Biochemist: The target is a PemK/MazF family toxin from Flavobacteriales: MAFNRGDIIEIVFELPYNESSKPHPVIIISNDDVYEQDGLYICVMITHMKSKDQYTFEITDEMLVKQGDGEFSQARCHLITNVSDEDIITNGNRNSMKLNFIERLVTHIETVALR

The starting nanobody, numbered sequentially along its chain, is: QVQLVESGGGSVQAGGSLRLSCAASGQTLDIFLIGWFRQAPGKEREGVAALFPDDGSTYYADSVKGRFTVSLDNAKNTVYLQMNSLKPEDTALYYCAAVLFARIRRGTPVDFQYWGQGTQVTVSA

Structure prediction before any mutation:
Amino acid sequence: MAFNRGDIIEIVFELPYNESSKPHPVIIISNDDVYEQDGLYICVMITHMKSKDQYTFEITDEMLVKQGDGEFSQARCHLITNVSDEDIITNGNRNSMKLNFIERLVTHIETVALR
Amino acid sequence: QVQLVESGGGSVQAGGSLRLSCAASGQTLDIFLIGWFRQAPGKEREGVAALFPDDGSTYYADSVKGRFTVSLDNAKNTVYLQMNSLKPEDTALYYCAAVLFARIRRGTPVDFQYWGQGTQVTVSA
């Protein structure tokens, strides 16, 4: 199973209260070599939060490969996680970010969280 | 980091109601999963209810479903636990807790990072 850098996928959160799972959207930012090495994707979390701070990368419909409906608000550039195939809802590829915007997102992550 | 302070505990007769508050400071709640827990004397701490402030999703233990309601006041950065139809077995020390949702992993019990001091709820027969 292969997803690409820039794909917006849904991962499963397992909850402690008799609930089996909650889907949550993330963006894949890692390259193919990471997956080939360890079967993992590096992802950044998406939120519905409308307020902005230094960690915000705003997501707009023009950035998306498929026509959007305003369903995403921002990526939280300090909230980075790794994800394996078993964490991903297989029919949950919701959209993808266009290549030039992926590069801007990764640059923002570096600027606010990694330097 | 986020600091959590519970309030609203007290004594009530069976069938009564109480509302607990969990006031958060230091960070906005929208990047956390918020949980309510309780621990009765001689028992293990157990999860009661949870809230994702980001999308408003709520979750409840079966023992409280239909009786307890968790809610959020964004303006006050405060989560509430409304407890109705209280029973003696609801007697416990009640805690709120928070964990960054980026730390939640499939197949691993959620390990909450931040805890309040707790507020006592006592329900008499």
């Amino acid at each position: 199973m292969a997803f690409n850098r820039g794909d917006i996928i849904e991962i499963v959160f397992e909850l402690p209260y008799n609930e089996s799972s909650k889907p949550h959207p993330v963006i894949i930012i890692s390259n193919d070599d990471v997956y080939e090495q360890d079967g993992l994707y590096i992802c950044v979390m998406i939120t519905h939060m409308k307020s902005k701070d230094q960690y915000t990368f705003e997501i707009t419909d023009e950035m998306l490969v498929k026509q959007g409906d305003g369903e995403f608000s921002q990526a939280r550039c300090h909230l980075i996680t790794n994800v394996s195939d078993e964490d991903i809802i297989t029919n949950g590829n919701r959209n993808s970010m266009k290549l030039n915007f992926i590069e801007r997102l990764v640059t923002h992550i570096e600027t606010v969280a990694l330097r | 980091q986020v600091q959590l302070v519970e309030s609203g505990g007290g004594s009530v007769q069976a069938g009564g109601s109480l509302r607990l508050s969990c006031a958060a400071s230091g960070q906005t709640l929208d990047i956390f999963l918020i949980g309510w827990f309780r621990q009765a004397p001689g028992k293990e701490r157990e999860g009661v209810a949870a809230l994702f402030p980001d999308d408003g999703s709520t979750y409840y233990a079966d023992s409280v479903k239909g009786r307890f309601t968790v809610s959020l006041d964004n303006a006050k950065n405060t989560v509430y636990l409304q407890m109705n139809s209280l029973k003696p077995e609801d007697t416990a020390l009640y805690y709120c807790a928070a964990v960054l949702f980026a730390r939640i992993r499939r197949g691993t019990p959620v390990d909450f990072q931040y805890w309040g001091q707790g507020t006592q709820v006592t329900v008499s027969a």

Where do they meet?

Structural biologist: On the target's strand residues, including F13, K22, H24 and M45, and nearby loops carrying L15 to N18 and H48 to D53. All three CDRs and some framework take part. Every structure and outcome here is computed, not measured.

Biochemist: Does S57L, in CDR2, give better affinity than the starting design?

Structural biologist: No, poorer predicted affinity. Serine grazes the target's K22. With leucine there is no reliable pose, so I have no contacts to explain the loss.

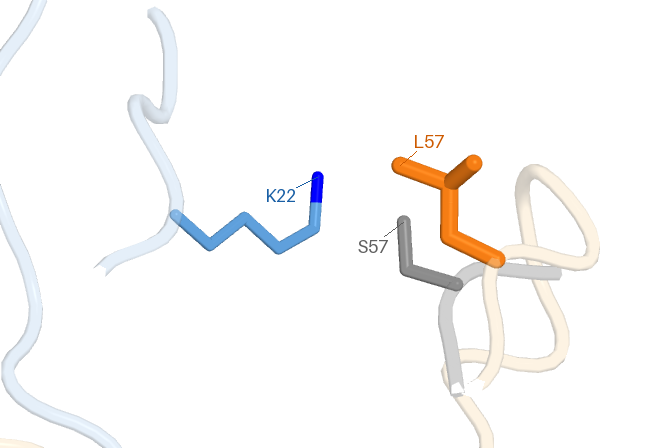
S57L near the target's K22, with the old side chain gray, the new one orange and target residues blue. Only one of the repeated predictions is pictured each time, with dashes for its possible hydrogen bonds; the text follows the consensus of the predictions, so the two can differ.

Biochemist: Do L29F in CDR1 and R103F and R106N in CDR3 together improve binding?

Structural biologist: Yes, in the model, and this candidate becomes the incumbent. The pose shifts. Unlike leucine, F29 brushes the target's M49, D53 and R76, while the binder's D30 gains a salt bridge to R76. N106 gives up arginine's salt bridge to E14 but hydrogen-bonds to D87 and the N82 backbone. Position 103 makes no steady contact either way. No single edit can take the credit.

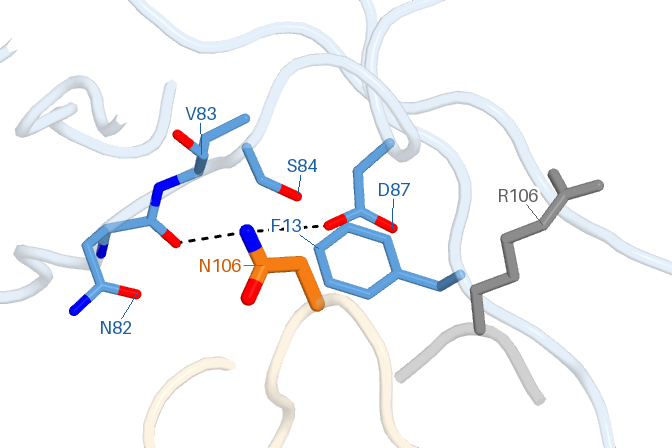
R106N with the target's F13, N82, V83, S84 and D87, the old binder overlaid on the new pose.

Biochemist: Is S57D bad news for binding?

Structural biologist: No, the prediction is good news, and we keep it. Serine's hydrogen bond to the target's K22 becomes a salt bridge. The binder's D55 already pairs with that lysine, and added negative charge probably suits it.

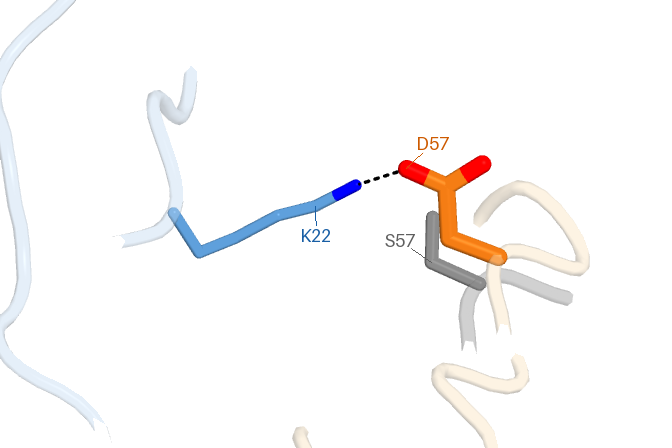
S57D beside the target's K22.

Biochemist: Does the candidate with D55V, F101W and F112M outperform the incumbent?

Structural biologist: No, it is predicted to underperform. In CDR2, V55 rests against the target's H48 and forfeits the K22 salt bridge. In CDR3, W101 reaches F13 and L79 but leaves T47, and residue 112 moves from Y17 to P16. The lost charge pair is a suspect, but the edits cannot be separated.

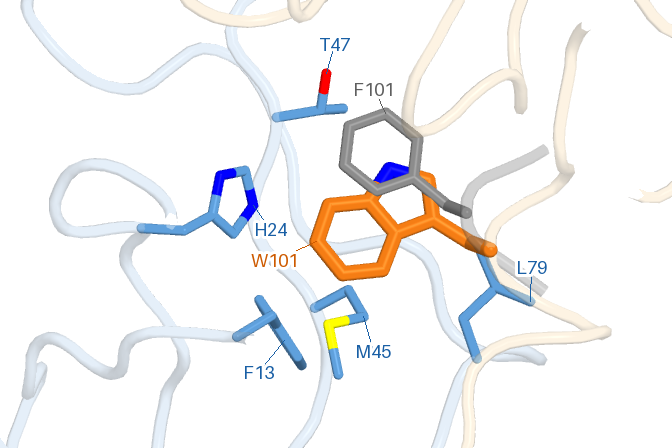
F101W among the target's F13, H24, M45, T47 and L79.

Biochemist: Is binding impaired by Y59H, in CDR2?

Structural biologist: Yes, the model has it severely impaired. Tyrosine lies against the target's L15 and S20, and histidine keeps only L15. The pose shifts and the D30 salt bridge to R76 disappears, so the larger ring may help seat the whole binder.

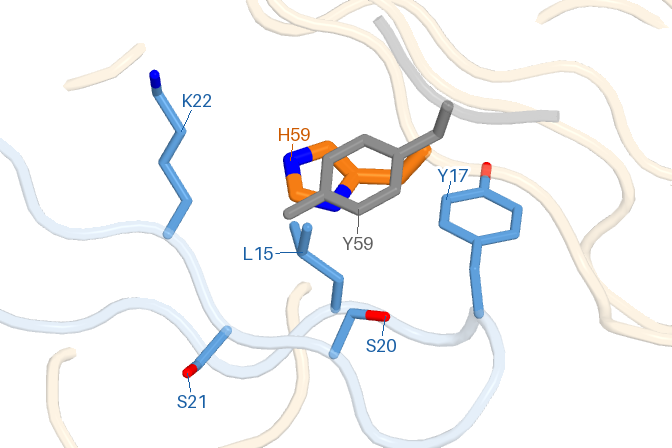
Y59H with the target's L15, Y17, S20, S21 and K22.

Biochemist: Does F112I give better affinity than the incumbent?

Structural biologist: Yes, far better predicted affinity, and it is carried forward. Phenylalanine leans on the target's Y17, whereas isoleucine meets P16. The binder's L33 and W36 backbone now engage Y17, and F32 reaches L15. I infer that the smaller, branched side chain lets this target loop settle in. Methionine also reached P16, but accompanying edits obscured its effect.

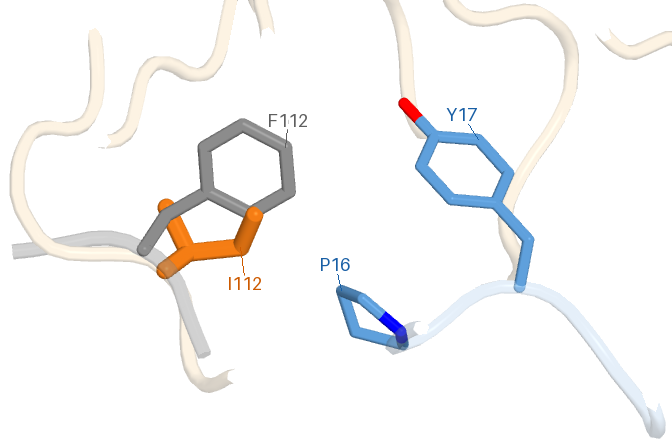
F112I beside the target's P16 and Y17.

Biochemist: Does F52D, in CDR2, improve binding?

Structural biologist: No, it makes predicted binding much worse. Aspartate gains a salt bridge to the target's K22 but loses the ring's contact with L15. With D55 and D57 nearby, more charge probably cannot repay the lost nonpolar surface.

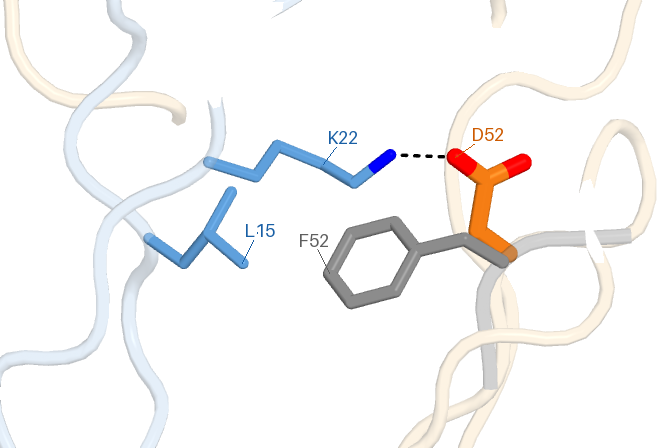
F52D with the target's L15 and K22.

Biochemist: Is A102G, in CDR3, bad news?

Structural biologist: Neither good nor bad, by the prediction, so alanine stays. Both residues only skim the target's L79, suggesting the methyl group contributes little.

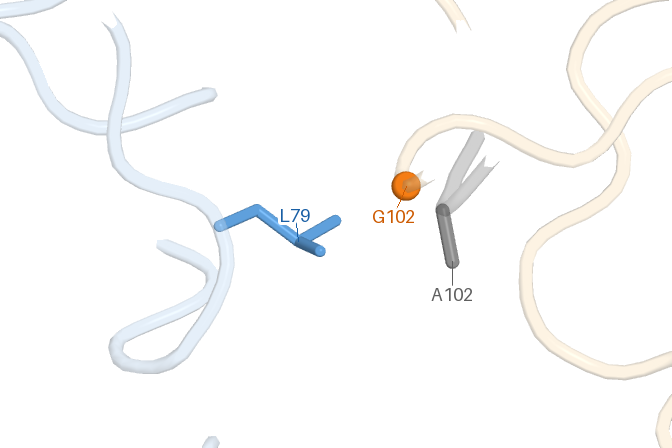
A102G near the target's L79.

Biochemist: Does the F101S candidate outperform the incumbent?

Structural biologist: No, it underperforms in the model. Phenylalanine covers the target's H24, M45 and T47, while serine merely grazes L79. It seems too small to fill that space.

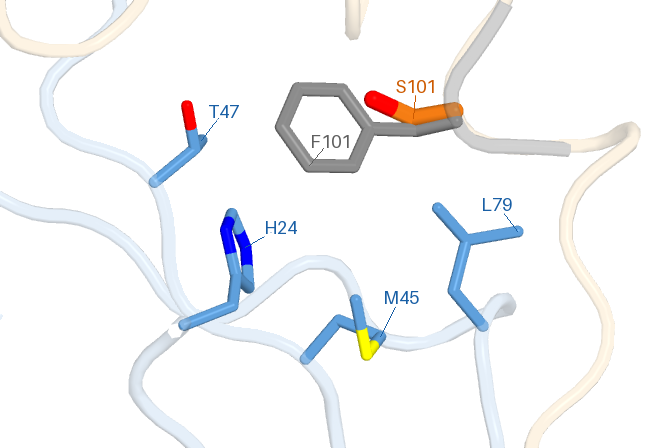
F101S with the target's H24, M45, T47 and L79.

Biochemist: Is binding impaired by D55I?

Structural biologist: Yes, predicted binding falls sharply. Isoleucine still touches the target's K22 but cannot form the salt bridge. Like the earlier valine candidate, this points to a need for charge here.

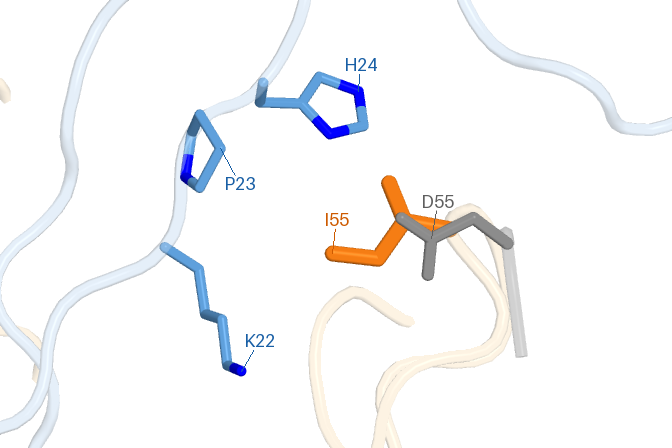
D55I beside the target's K22, P23 and H24.

Biochemist: Does F101K give better affinity?

Structural biologist: No, much poorer computed affinity. Lysine contacts the target's M45 and L79 and hydrogen-bonds to T47, but loses H24. Placing a charge on this largely nonpolar patch is probably costly.

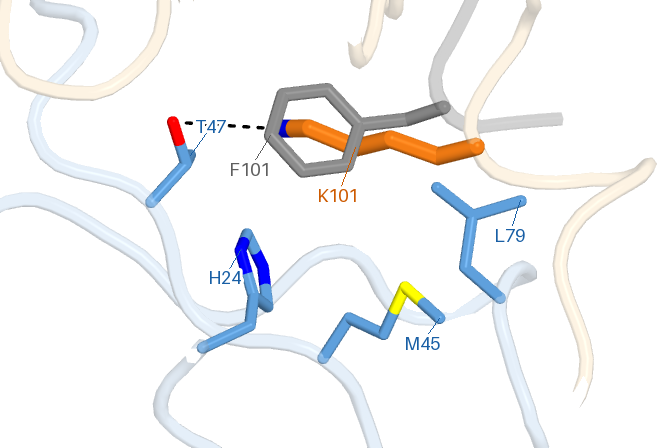
F101K among the target's H24, M45, T47 and L79.

Biochemist: Does A102E improve binding?

Structural biologist: No, it makes modelled binding worse. Glutamate skims the target's L79 just as alanine does, with no charged partner. The binder's V110 loses contact with F13, but the contacts offer no clear explanation.

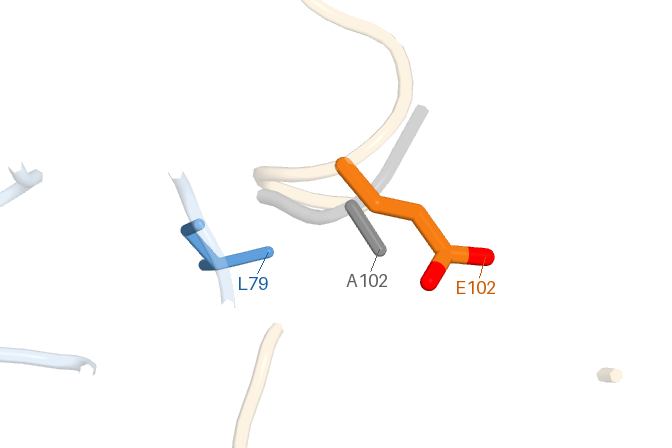
A102E near the target's L79.

Biochemist: Is G35L, in CDR1, bad news?

Structural biologist: Yes, very bad news for predicted binding. Glycine lies just within reach of the target's Y17. Leucine presses on P16, while the binder's L33 loses Y17 and F32 loses L15 and K22. The added bulk likely takes room that the target loop needs.

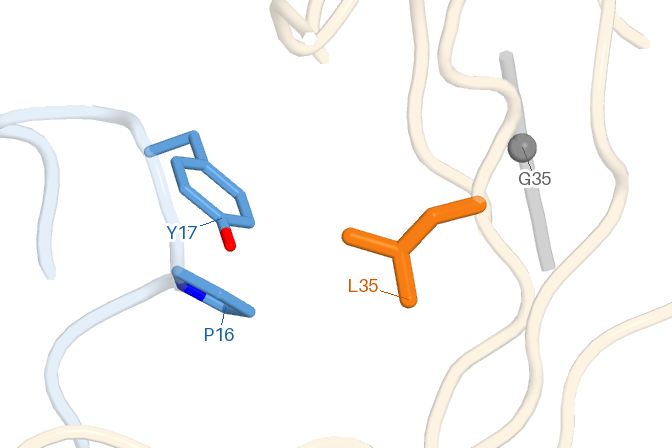
G35L with the target's P16 and Y17.

Biochemist: Does the F32Y candidate, also in CDR1, outperform the incumbent?

Structural biologist: No, it is expected to underperform. Phenylalanine nestles against the target's F13, L15 and K22, and tyrosine retains only L15. The hydroxyl may fit poorly in these close, mostly nonpolar surroundings.

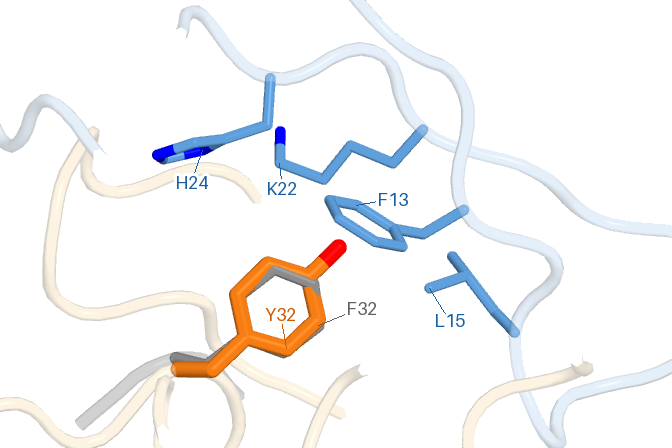
F32Y among the target's F13, L15, K22 and H24.

Biochemist: Is binding impaired by N106A?

Structural biologist: Not at all; predicted binding is enhanced, giving a new incumbent. Asparagine's hydrogen bonds to the target's N82 and D87 go. Alanine sits against V83 and hydrogen-bonds to T81 through its own backbone. A small side chain may let CDR3 lie more snugly on that strand.

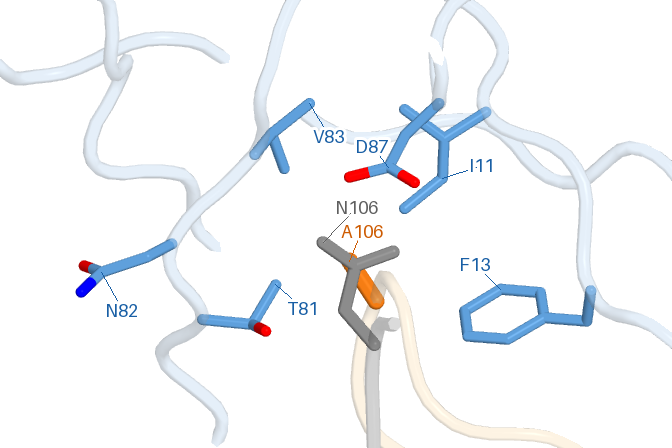
N106A with the target's I11, F13, T81, N82, V83 and D87.

Biochemist: Do F29N, F32E and R105H together give better affinity?

Structural biologist: No, far poorer predicted affinity. F29 by now lies firmly against the target's M49, S51, D53 and R76, which asparagine only brushes. E32 keeps F13 and hydrogen-bonds to H24, but loses L15 and K22. Residue 105, in CDR3, is marginal before and after. Losing the CDR1 rings is a plausible cause, though neither edit is isolated.

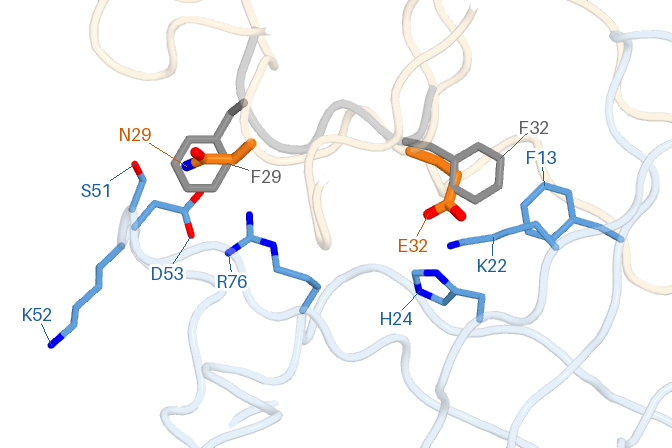
F29N and F32E with the target's F13, K22, H24, S51, K52, D53 and R76.

Biochemist: Does F29M improve binding?

Structural biologist: No, it is roughly neutral in the model, so phenylalanine stays. Methionine keeps only a faint touch on the target's D53, which suggests the ring's contacts are not essential in themselves.

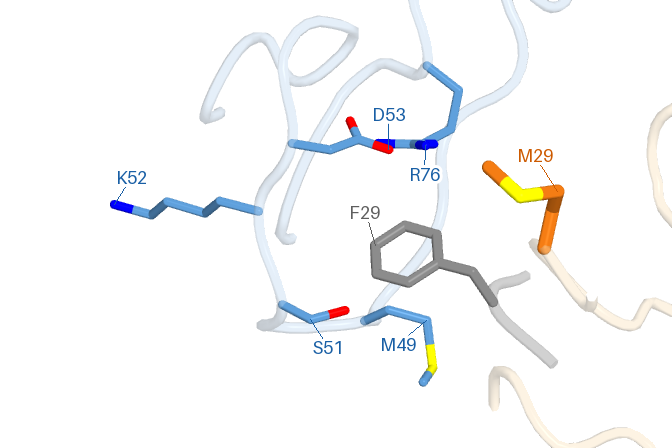
F29M near the target's M49, S51, K52, D53 and R76.

Biochemist: Is F29L, restoring the original residue, bad news?

Structural biologist: Yes, the predicted loss is large. Leucine has no lasting target contact, the pose shifts, and the binder loses both the D30 salt bridge to R76 and F32's contact with F13. Since methionine is tolerated, the trouble may lie in how leucine's branched shape positions CDR1.

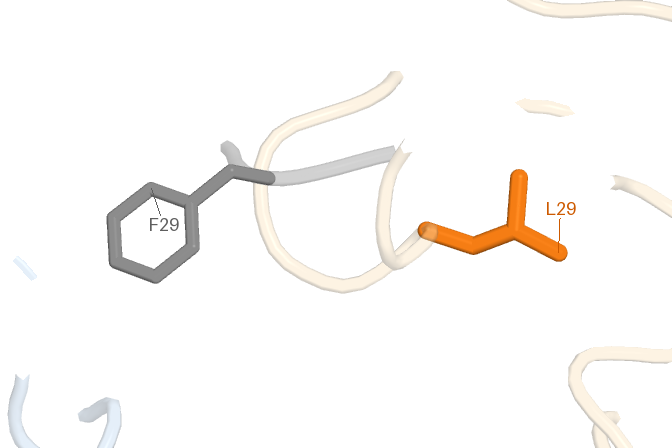
F29L, with the old binder overlaid on the new pose and no target residue close enough to draw.

Biochemist: Which design comes out best overall?

Structural biologist: The one carrying L29F, S57D, R103F, R106A and F112I. It has a confidently modelled interface and is predicted to bind far better than the start. Its sequence is: QVQLVESGGGSVQAGGSLRLSCAASGQTFDIFLIGWFRQAPGKEREGVAALFPDDGDTYYADSVKGRFTVSLDNAKNTVYLQMNSLKPEDTALYYCAAVLFAFIRAGTPVDIQYWGQGTQVTVSA

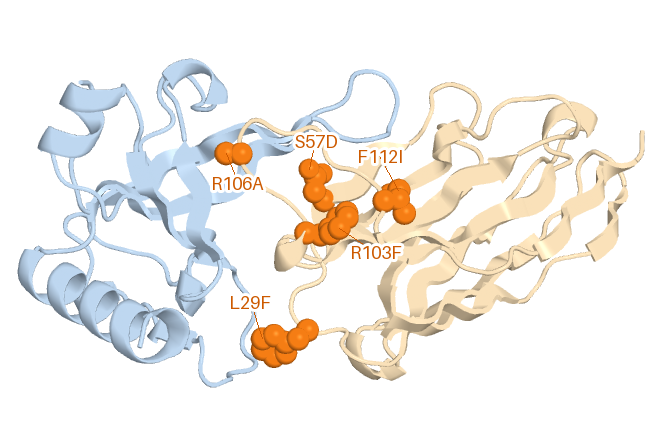
The final complex, with the target pale blue, the binder pale orange and side chains that differ from the start as orange spheres.

Biochemist: So what does this target want from a binder?

Structural biologist: The predictions favor phenylalanine at binder positions 32 and 52, against the target's L15 and K22, and at 101, over H24, M45 and T47. They favor aspartates at 55 and 57 for K22. Around the target's P16 to S20 loop, they prefer tyrosine at 59, isoleucine at 112 and the space left by glycine at 35. Alanine suits 106, and phenylalanine or methionine suits 29. The binder's D30 and D54 also meet R76 and H48, though neither is tested by an edit.

They disfavor leucine at 29, 35 or 57, nonpolar replacements at 55, glutamate at 102, and trading the interface rings for more polar side chains, even when that adds a hydrogen bond or salt bridge.